User: The target is a response regulator from Rhizobiaceae: MNLPPEGGGPLSNLSALILEDAFLIAYEAEQALLELGANSVVIFQDLVEAVEAINRSDRFDLAVLDLSLSDGNSIEFAKTIKARGIPFVFTSGYAKPEEVATEFPDVPYLEKPYHFDRLKQVIQDLLKNR
The starting antibody Fv, numbered sequentially along each chain, is: VH: EVQLQQSGAELVRPGALVKLSCKASGFTFTKSYTHWVKQRPEQGLEWIGWINGRSGQTIYDPRFRGKASITADTSSNTAYLQLSSLTSEDAAVYYCATTLFVDGEFNMYWGQGTTLTVSA VL: DIQMTQSPSSLFASLGGKVTITCKASQDIFGFVAWFQHKPGKGPRLLIHYASELRPGIPSRFSGSGSGRDYSFSISNLEPEDIATYYCLQYASRTTFGGGTKLEIK

A model of the two together, with the target as the first chain:
Amino acid sequence: MNLPPEGGGPLSNLSALILEDAFLIAYEAEQALLELGANSVVIFQDLVEAVEAINRSDRFDLAVLDLSLSDGNSIEFAKTIKARGIPFVFTSGYAKPEEVATEFPDVPYLEKPYHFDRLKQVIQDLLKNR
Amino acid sequence: EVQLQQSGAELVRPGALVKLSCKASGFTFTKSYTHWVKQRPEQGLEWIGWINGRSGQTIYDPRFRGKASITADTSSNTAYLQLSSLTSEDAAVYYCATTLFVDGEFNMYWGQGTTLTVSA
Amino acid sequence: DIQMTQSPSSLFASLGGKVTITCKASQDIFGFVAWFQHKPGKGPRLLIHYASELRPGIPSRFSGSGSGRDYSFSISNLEPEDIATYYCLQYASRTTFGGGTKLEIK
């Protein structure tokens, strides 16, 4: 076990996916998820690699998705994540687009810059509603 | 004290393979990420990729897929950059850099650089 | 990719003076900017991240500011040890670097 709070965190034994092309932002998000007890965290910096991982049937229990990436937006990927029943949150430097509000009304949307404590709270709330 | 000591300068032939090293000390390697950056005089700095010291996961900039391979040896706290099928475009100074949190504060430390020369 | 246009490419300044270096991003980067000092024969050193947050141990004569697409970095009370090349870097998306500014002091 990689984390000292064995069995105490809300993400205990869960694997998380972070789709975020900005390393520092991804690293801060990883720290937040690890503090919540995540068993593993995998960072993807582009859509192609994230899609390949999902197509390989890599197991993920939670996702943090940057809406805007250098190689596109994550909306179609998010539809795949939703269809697989994987809870997730969007992050973005922009206000929520109408398409996102319409297609993902129940998905949390976290505007950048955000503090990692805010991300932790959003994730905790997301998992309590499962 | 955080230190990154990079291997010495390399002179290699076109088509060859080279492996550069970056030895870390003064921090917990498994709580950090090691990045590799290429610097050419006219091109500036280009990010190559990183390796997670805990999981061994790697990510590469697409321009370096198939060119670069990043590995780590946690028993020696050393990250490696392997470059294959070398051409004159690969001649550069290569830096390693580590990112980590210390007491809740993000920081980034760089090695001294390794000069790679590719002879015709 | 987000381009970072750094200017000027070189500067001459006097001891005790002040210089300002700018980076303009091709799109909004929301303050996700770092500034590095690079001296010959050494690795780069992180001075500032998040546009204005000074790293521990970096003298307060270094400063950063900006928002949106426009960011500035300044050094006041210039000392001989400040002779270096300075770079900006954005990390709002896939990391990209400014072209650098070579500072010389007379």

Advisor: All structures here are predicted, and each outcome comes from comparing modelled interfaces, not from measurement.

User: Light Phe30, in CDR-L1, rests against target Gly93 and Tyr94. Would dropping p.Phe30Tyr mean missing a better predicted binder?

Advisor: No, predicted binding is about the same, so the baseline stays. Tyrosine trades that packing for a hydrogen bond to target Tyr94, apparently an even exchange.

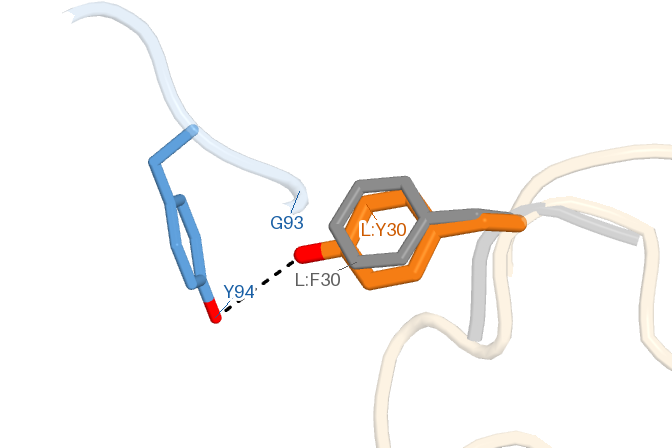
Light p.Phe30Tyr, with the old side chain gray, the new one orange, and target Gly93 and Tyr94 blue. Here and below, any dashes link polar atoms that lie close in one sampled model; the text counts only contacts that most of the models share.

User: Heavy Leu100, in CDR-H3, grazes target Tyr27. Briefly: p.Leu100Trp and binding?

Advisor: It greatly impairs predicted binding. The backbone gains a hydrogen bond to target Tyr27, and light Arg94 gains one to target Ser70, so the contacts don't explain the decline.

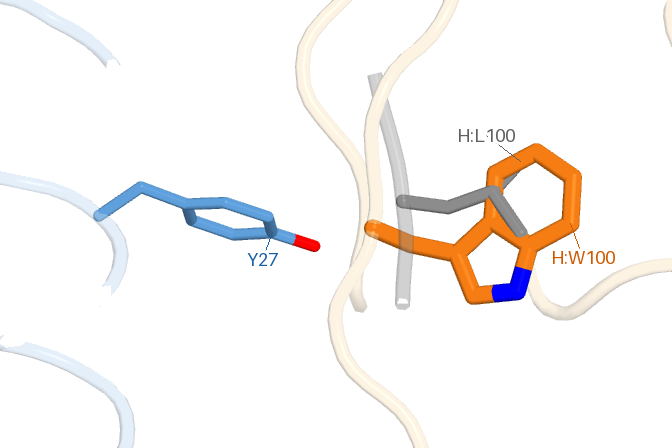
Heavy p.Leu100Trp beside target Tyr27.

User: Heavy Phe101, in CDR-H3, contacts target Tyr27, Glu28 and Gln31. True or false: p.Phe101Leu boosts predicted affinity.

Advisor: True, and this design becomes the baseline. Leucine packs against target Tyr27 and Glu28, and its backbone hydrogen-bonds to that tyrosine. A smaller side chain may let the loop settle against the helix.

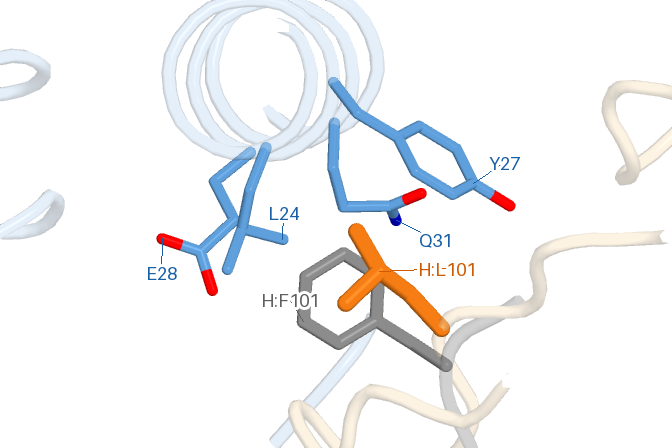
Heavy p.Phe101Leu with target Leu24, Tyr27, Glu28 and Gln31.

User: Heavy Thr99, in CDR-H3, touches target Phe23 and makes a backbone hydrogen bond to target Tyr27. Would I miss an improvement by dropping p.Thr99Asn?

Advisor: No, modelled binding hardly changes. Asparagine keeps the bond and shifts its packing to target Tyr27, perhaps offsetting hydrogen bonds lost at heavy Lys31, Asn52 and Leu101.

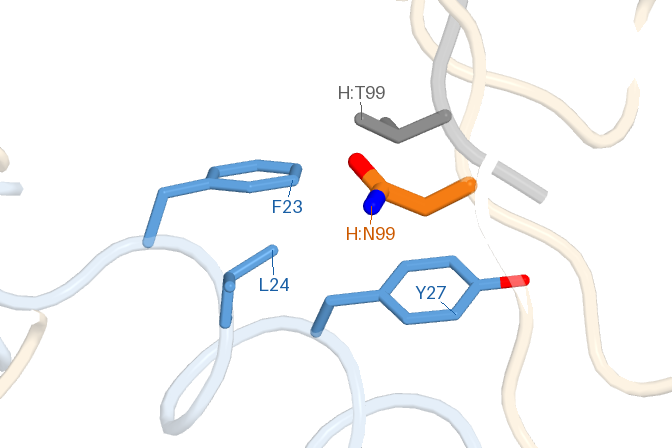
Heavy p.Thr99Asn with target Phe23, Leu24 and Tyr27.

User: Light Phe30 still lies against target Gly93 and Tyr94. In brief, what does p.Phe30Ile do?

Advisor: It weakens predicted binding. Isoleucine touches target Gly93 and Lys112 but leaves Tyr94, and heavy Asn52 loses its bond to target Glu30. An aromatic ring may suit this target loop better.

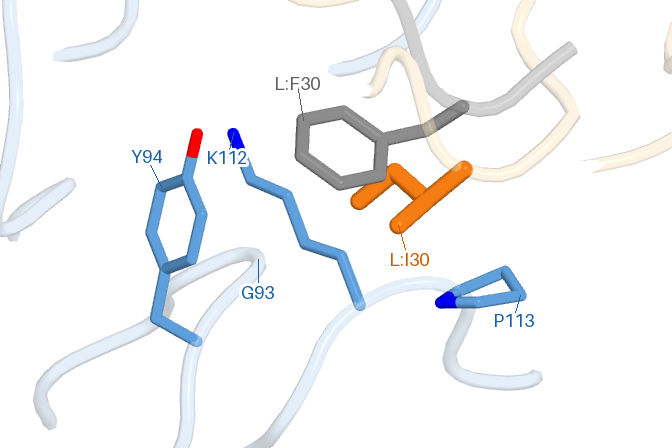
Light p.Phe30Ile with target Gly93, Tyr94, Lys112 and Pro113.

User: Heavy Tyr33, in CDR-H1, contacts target Phe23, Tyr27 and Glu30, hydrogen-bonding to the last. True or false: p.Tyr33Trp raises predicted affinity.

Advisor: True, giving a new baseline. Tryptophan keeps those contacts and adds target Ala26 and Ile43, though heavy Trp50 loses target Phe23 and Gln45. Its ring NH may be a better-placed donor for the glutamate.

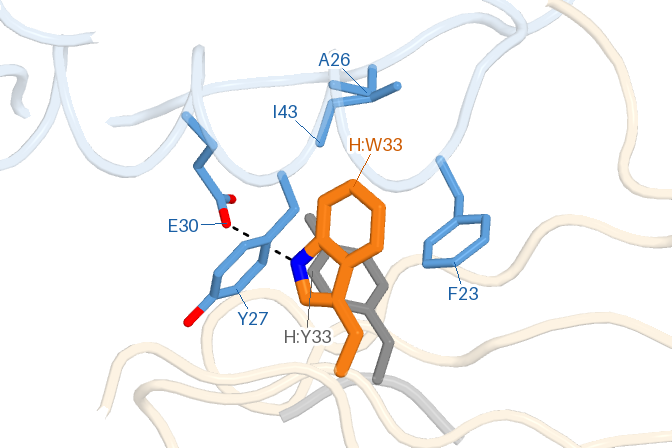
Heavy p.Tyr33Trp with target Phe23, Ala26, Tyr27, Glu30 and Ile43.

User: Heavy Leu100 only brushes target Tyr27. I'm tempted to drop p.Leu100Tyr. Would I miss a gain?

Advisor: No, expected binding stays level. Tyrosine also scarcely reaches target Tyr27, and heavy Leu101 picks up target Phe116. This ring seems tolerated where the larger tryptophan is not.

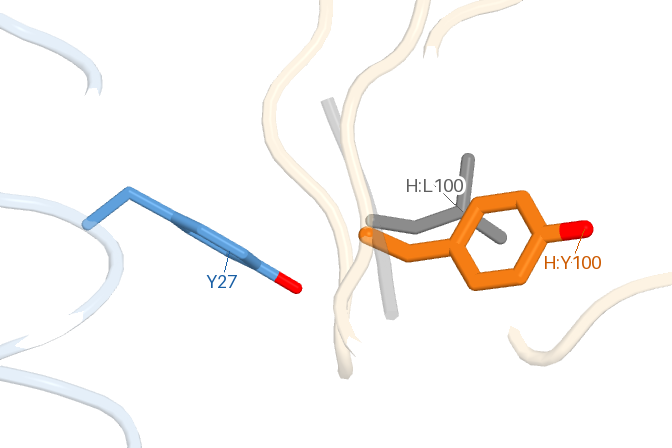
Heavy p.Leu100Tyr beside target Tyr27.

User: Light Phe32, in CDR-L1, sits against target Ile25, Lys112 and Pro113. Briefly: p.Phe32Asp and binding?

Advisor: Essentially no predicted effect. Aspartate hardly meets those residues, while heavy Thr99 and Phe106 gain packing elsewhere. The ring appears dispensable.

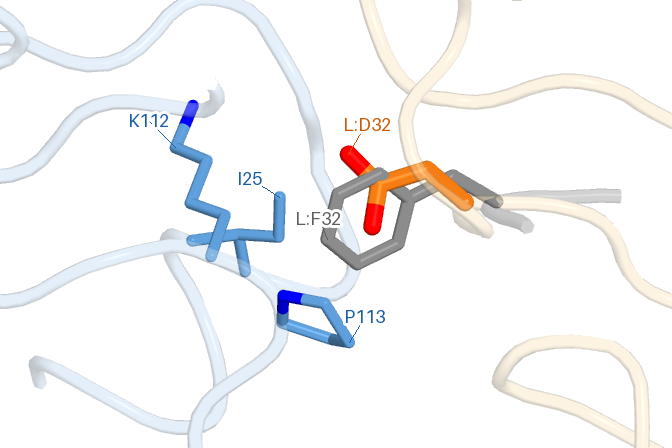
Light p.Phe32Asp with target Ile25, Lys112 and Pro113.

User: So light Phe32 stays, with those same contacts. True or false: p.Phe32Leu boosts modelled affinity.

Advisor: True, and the substitution joins the baseline. Leucine keeps target Lys112 and Pro113, while heavy Trp50, Thr99 and Leu101 gain target Phe23, Leu24 and Phe116, respectively. A smaller hydrophobic group may preserve local packing while letting the heavy chain seat better.

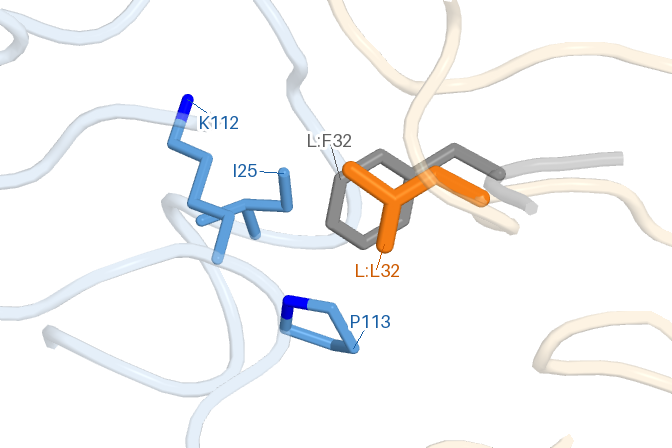
Light p.Phe32Leu with target Ile25, Lys112 and Pro113.

User: Heavy Trp33 spans target Phe23, Ala26, Tyr27, Glu30 and Ile43. Would skipping p.Trp33His cost me an improvement?

Advisor: No, predicted binding is similar, and tryptophan stays. Histidine packs only against target Tyr27 but still hydrogen-bonds to Glu30, suggesting that a ring NH matters more than broad coverage.

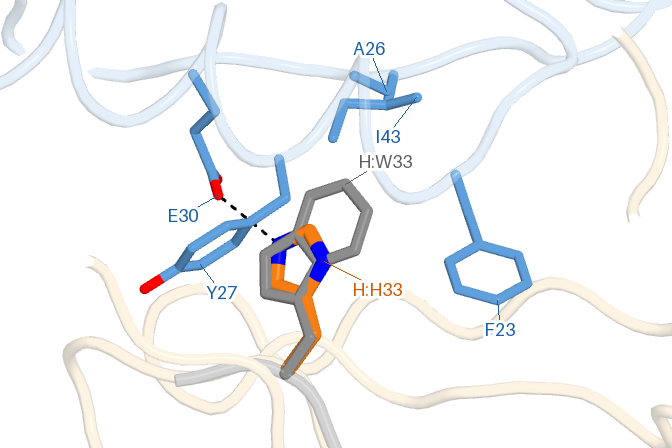
Heavy p.Trp33His with target Phe23, Ala26, Tyr27, Glu30 and Ile43.

User: Back to light Phe30, on target Gly93 and Tyr94. Briefly: p.Phe30Gln?

Advisor: It impairs computed binding. Glutamine touches and hydrogen-bonds to target Tyr94, but heavy-chain contacts with target Phe23, Leu24 and Tyr27 thin out. A polar bond apparently cannot replace the ring.

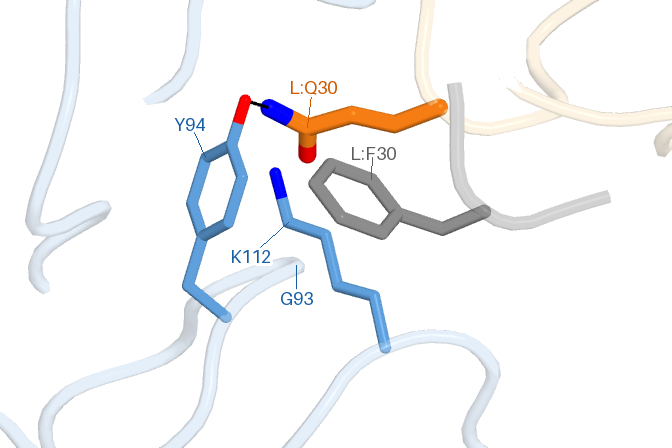
Light p.Phe30Gln with target Gly93, Tyr94 and Lys112.

User: Heavy Leu101 now touches target Tyr27, Gln31 and Phe116. True or false: p.Leu101Val increases predicted affinity.

Advisor: False; predicted affinity falls. Valine keeps target Tyr27, backbone bond included, and Gln31, but loses Phe116. Heavy Thr99 and Met108 also leave target Leu24. Valine is probably too short here.

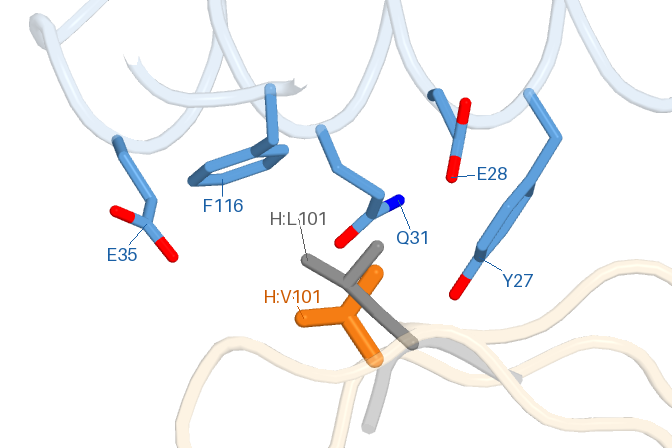
Heavy p.Leu101Val with target Tyr27, Glu28, Gln31, Glu35 and Phe116.

User: Heavy Asn52, in CDR-H2, hydrogen-bonds to target Glu30. Would dropping p.Asn52Gln mean missing a better design?

Advisor: No, drop it; modelled binding declines. Glutamine loses the bond and only skims target Glu30, Val41 and Ile43. The extra methylene likely misplaces the amide.

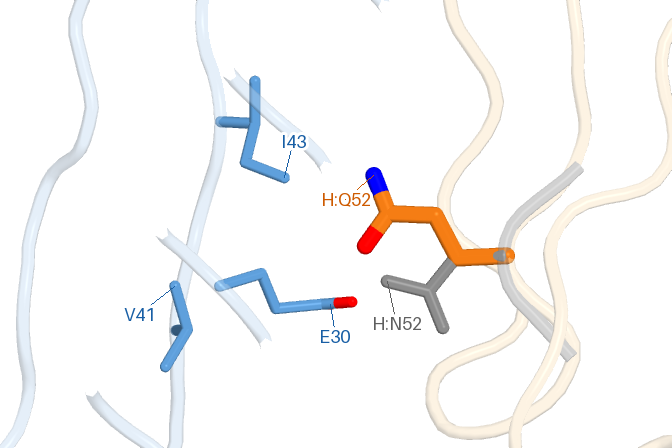
Heavy p.Asn52Gln with target Glu30, Val41 and Ile43.

User: Heavy Ser32, in CDR-H1, has marginal contact with target Tyr27. In short: p.Ser32Tyr and binding?

Advisor: It lowers predicted binding. Tyrosine's contact is just as marginal, while heavy Thr99 leaves target Leu24 and heavy Phe106 leaves target Glu28. The added bulk may displace CDR-H3.

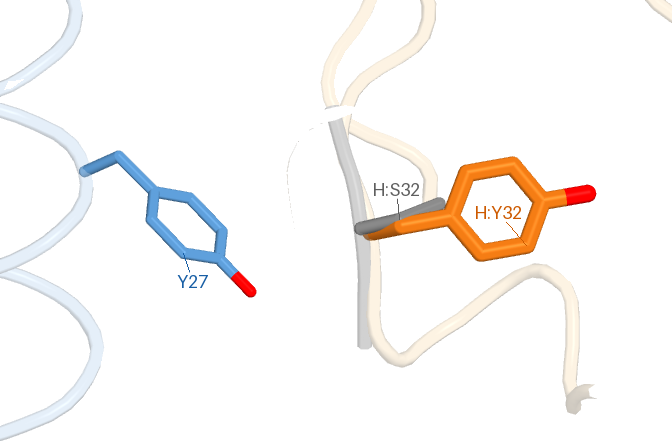
Heavy p.Ser32Tyr beside target Tyr27.

User: Heavy Leu100 still just grazes target Tyr27. True or false: p.Leu100Gly boosts expected affinity.

Advisor: False; expected affinity goes down. Glycine likewise makes little contact, and heavy Thr99 shifts its packing from target Leu24 and Tyr27 to Phe23. The side chain may help hold the loop's shape.

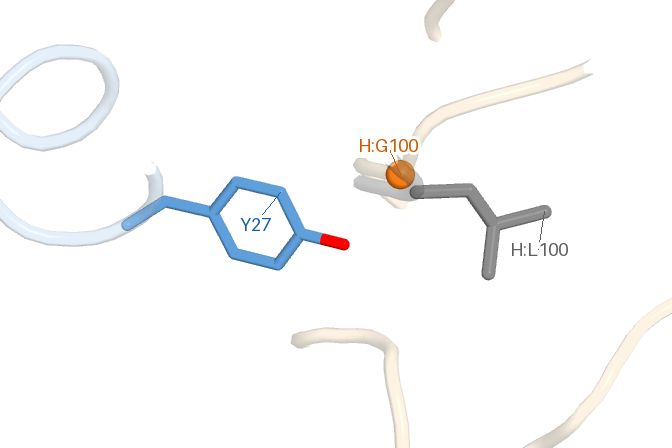
Heavy p.Leu100Gly beside target Tyr27.

User: Light Arg94, in CDR-L3, forms a salt bridge with target Asp46, hydrogen-bonds to target Ser70 and touches target Asp21. Would omitting p.Arg94His forfeit a gain?

Advisor: No, predicted binding weakens. Histidine bonds to target Ser70 and, backbone to backbone, to Asp21, but the salt bridge disappears. It probably lacks the reach and charge for this acidic patch.

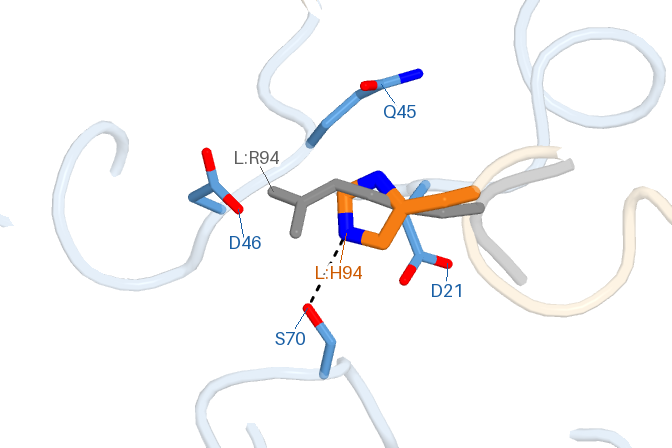
Light p.Arg94His with target Asp21, Gln45, Asp46 and Ser70.

User: Heavy Arg54, in CDR-H2, leans on target Leu34. Briefly: p.Arg54Leu and binding?

Advisor: No appreciable predicted effect, so arginine stays. Leucine makes the same contact, suggesting that nonpolar surface suffices here.

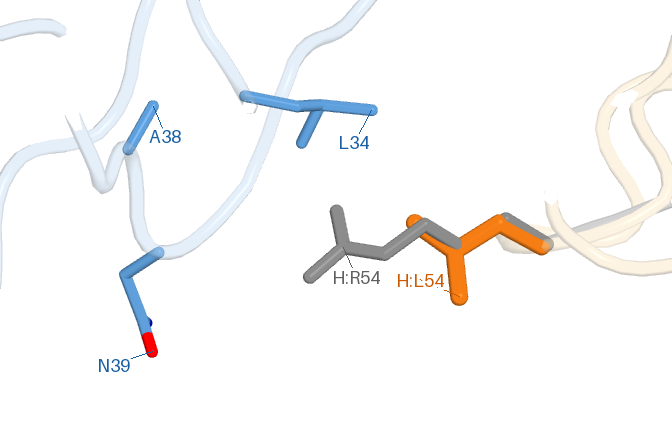
Heavy p.Arg54Leu with target Leu34, Ala38 and Asn39.

User: Which design comes out best overall?

Advisor: The one carrying heavy p.Tyr33Trp, heavy p.Phe101Leu and light p.Phe32Leu. Its interface is modelled with confidence, and it is predicted to bind far better than the start.

Its sequence is: VH: EVQLQQSGAELVRPGALVKLSCKASGFTFTKSWTHWVKQRPEQGLEWIGWINGRSGQTIYDPRFRGKASITADTSSNTAYLQLSSLTSEDAAVYYCATTLLVDGEFNMYWGQGTTLTVSA VL: DIQMTQSPSSLFASLGGKVTITCKASQDIFGLVAWFQHKPGKGPRLLIHYASELRPGIPSRFSGSGSGRDYSFSISNLEPEDIATYYCLQYASRTTFGGGTKLEIK

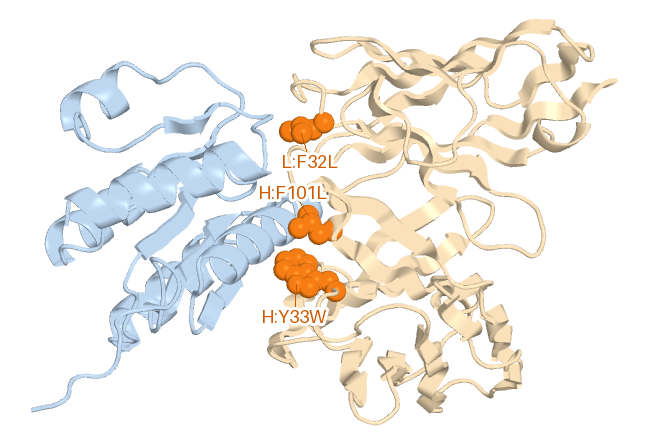
The final complex, with the target pale blue, the binder pale orange and the substituted side chains as orange spheres.

User: What does this target want from a binder?

Advisor: The predictions favor covering the target helix from Phe23 to Gln31 with well-fitted hydrophobic groups and hydrogen bonds. That means tryptophan or histidine at heavy 33 and asparagine at heavy 52, both bonding to target Glu30, plus leucine at heavy 101 against target Tyr27 and Phe116. On the light chain, they favor an aromatic ring at 30 beside target Tyr94, leucine at 32 against target Lys112 and Pro113, and arginine at 94 paired with target Asp46.

They disfavor shortening heavy 101 to valine, lengthening heavy 52 to glutamine, removing the ring at light 30 and replacing light Arg94 with histidine. Positions with little target contact matter too: tyrosine at heavy 32 fares worse, as do glycine and especially tryptophan at heavy 100.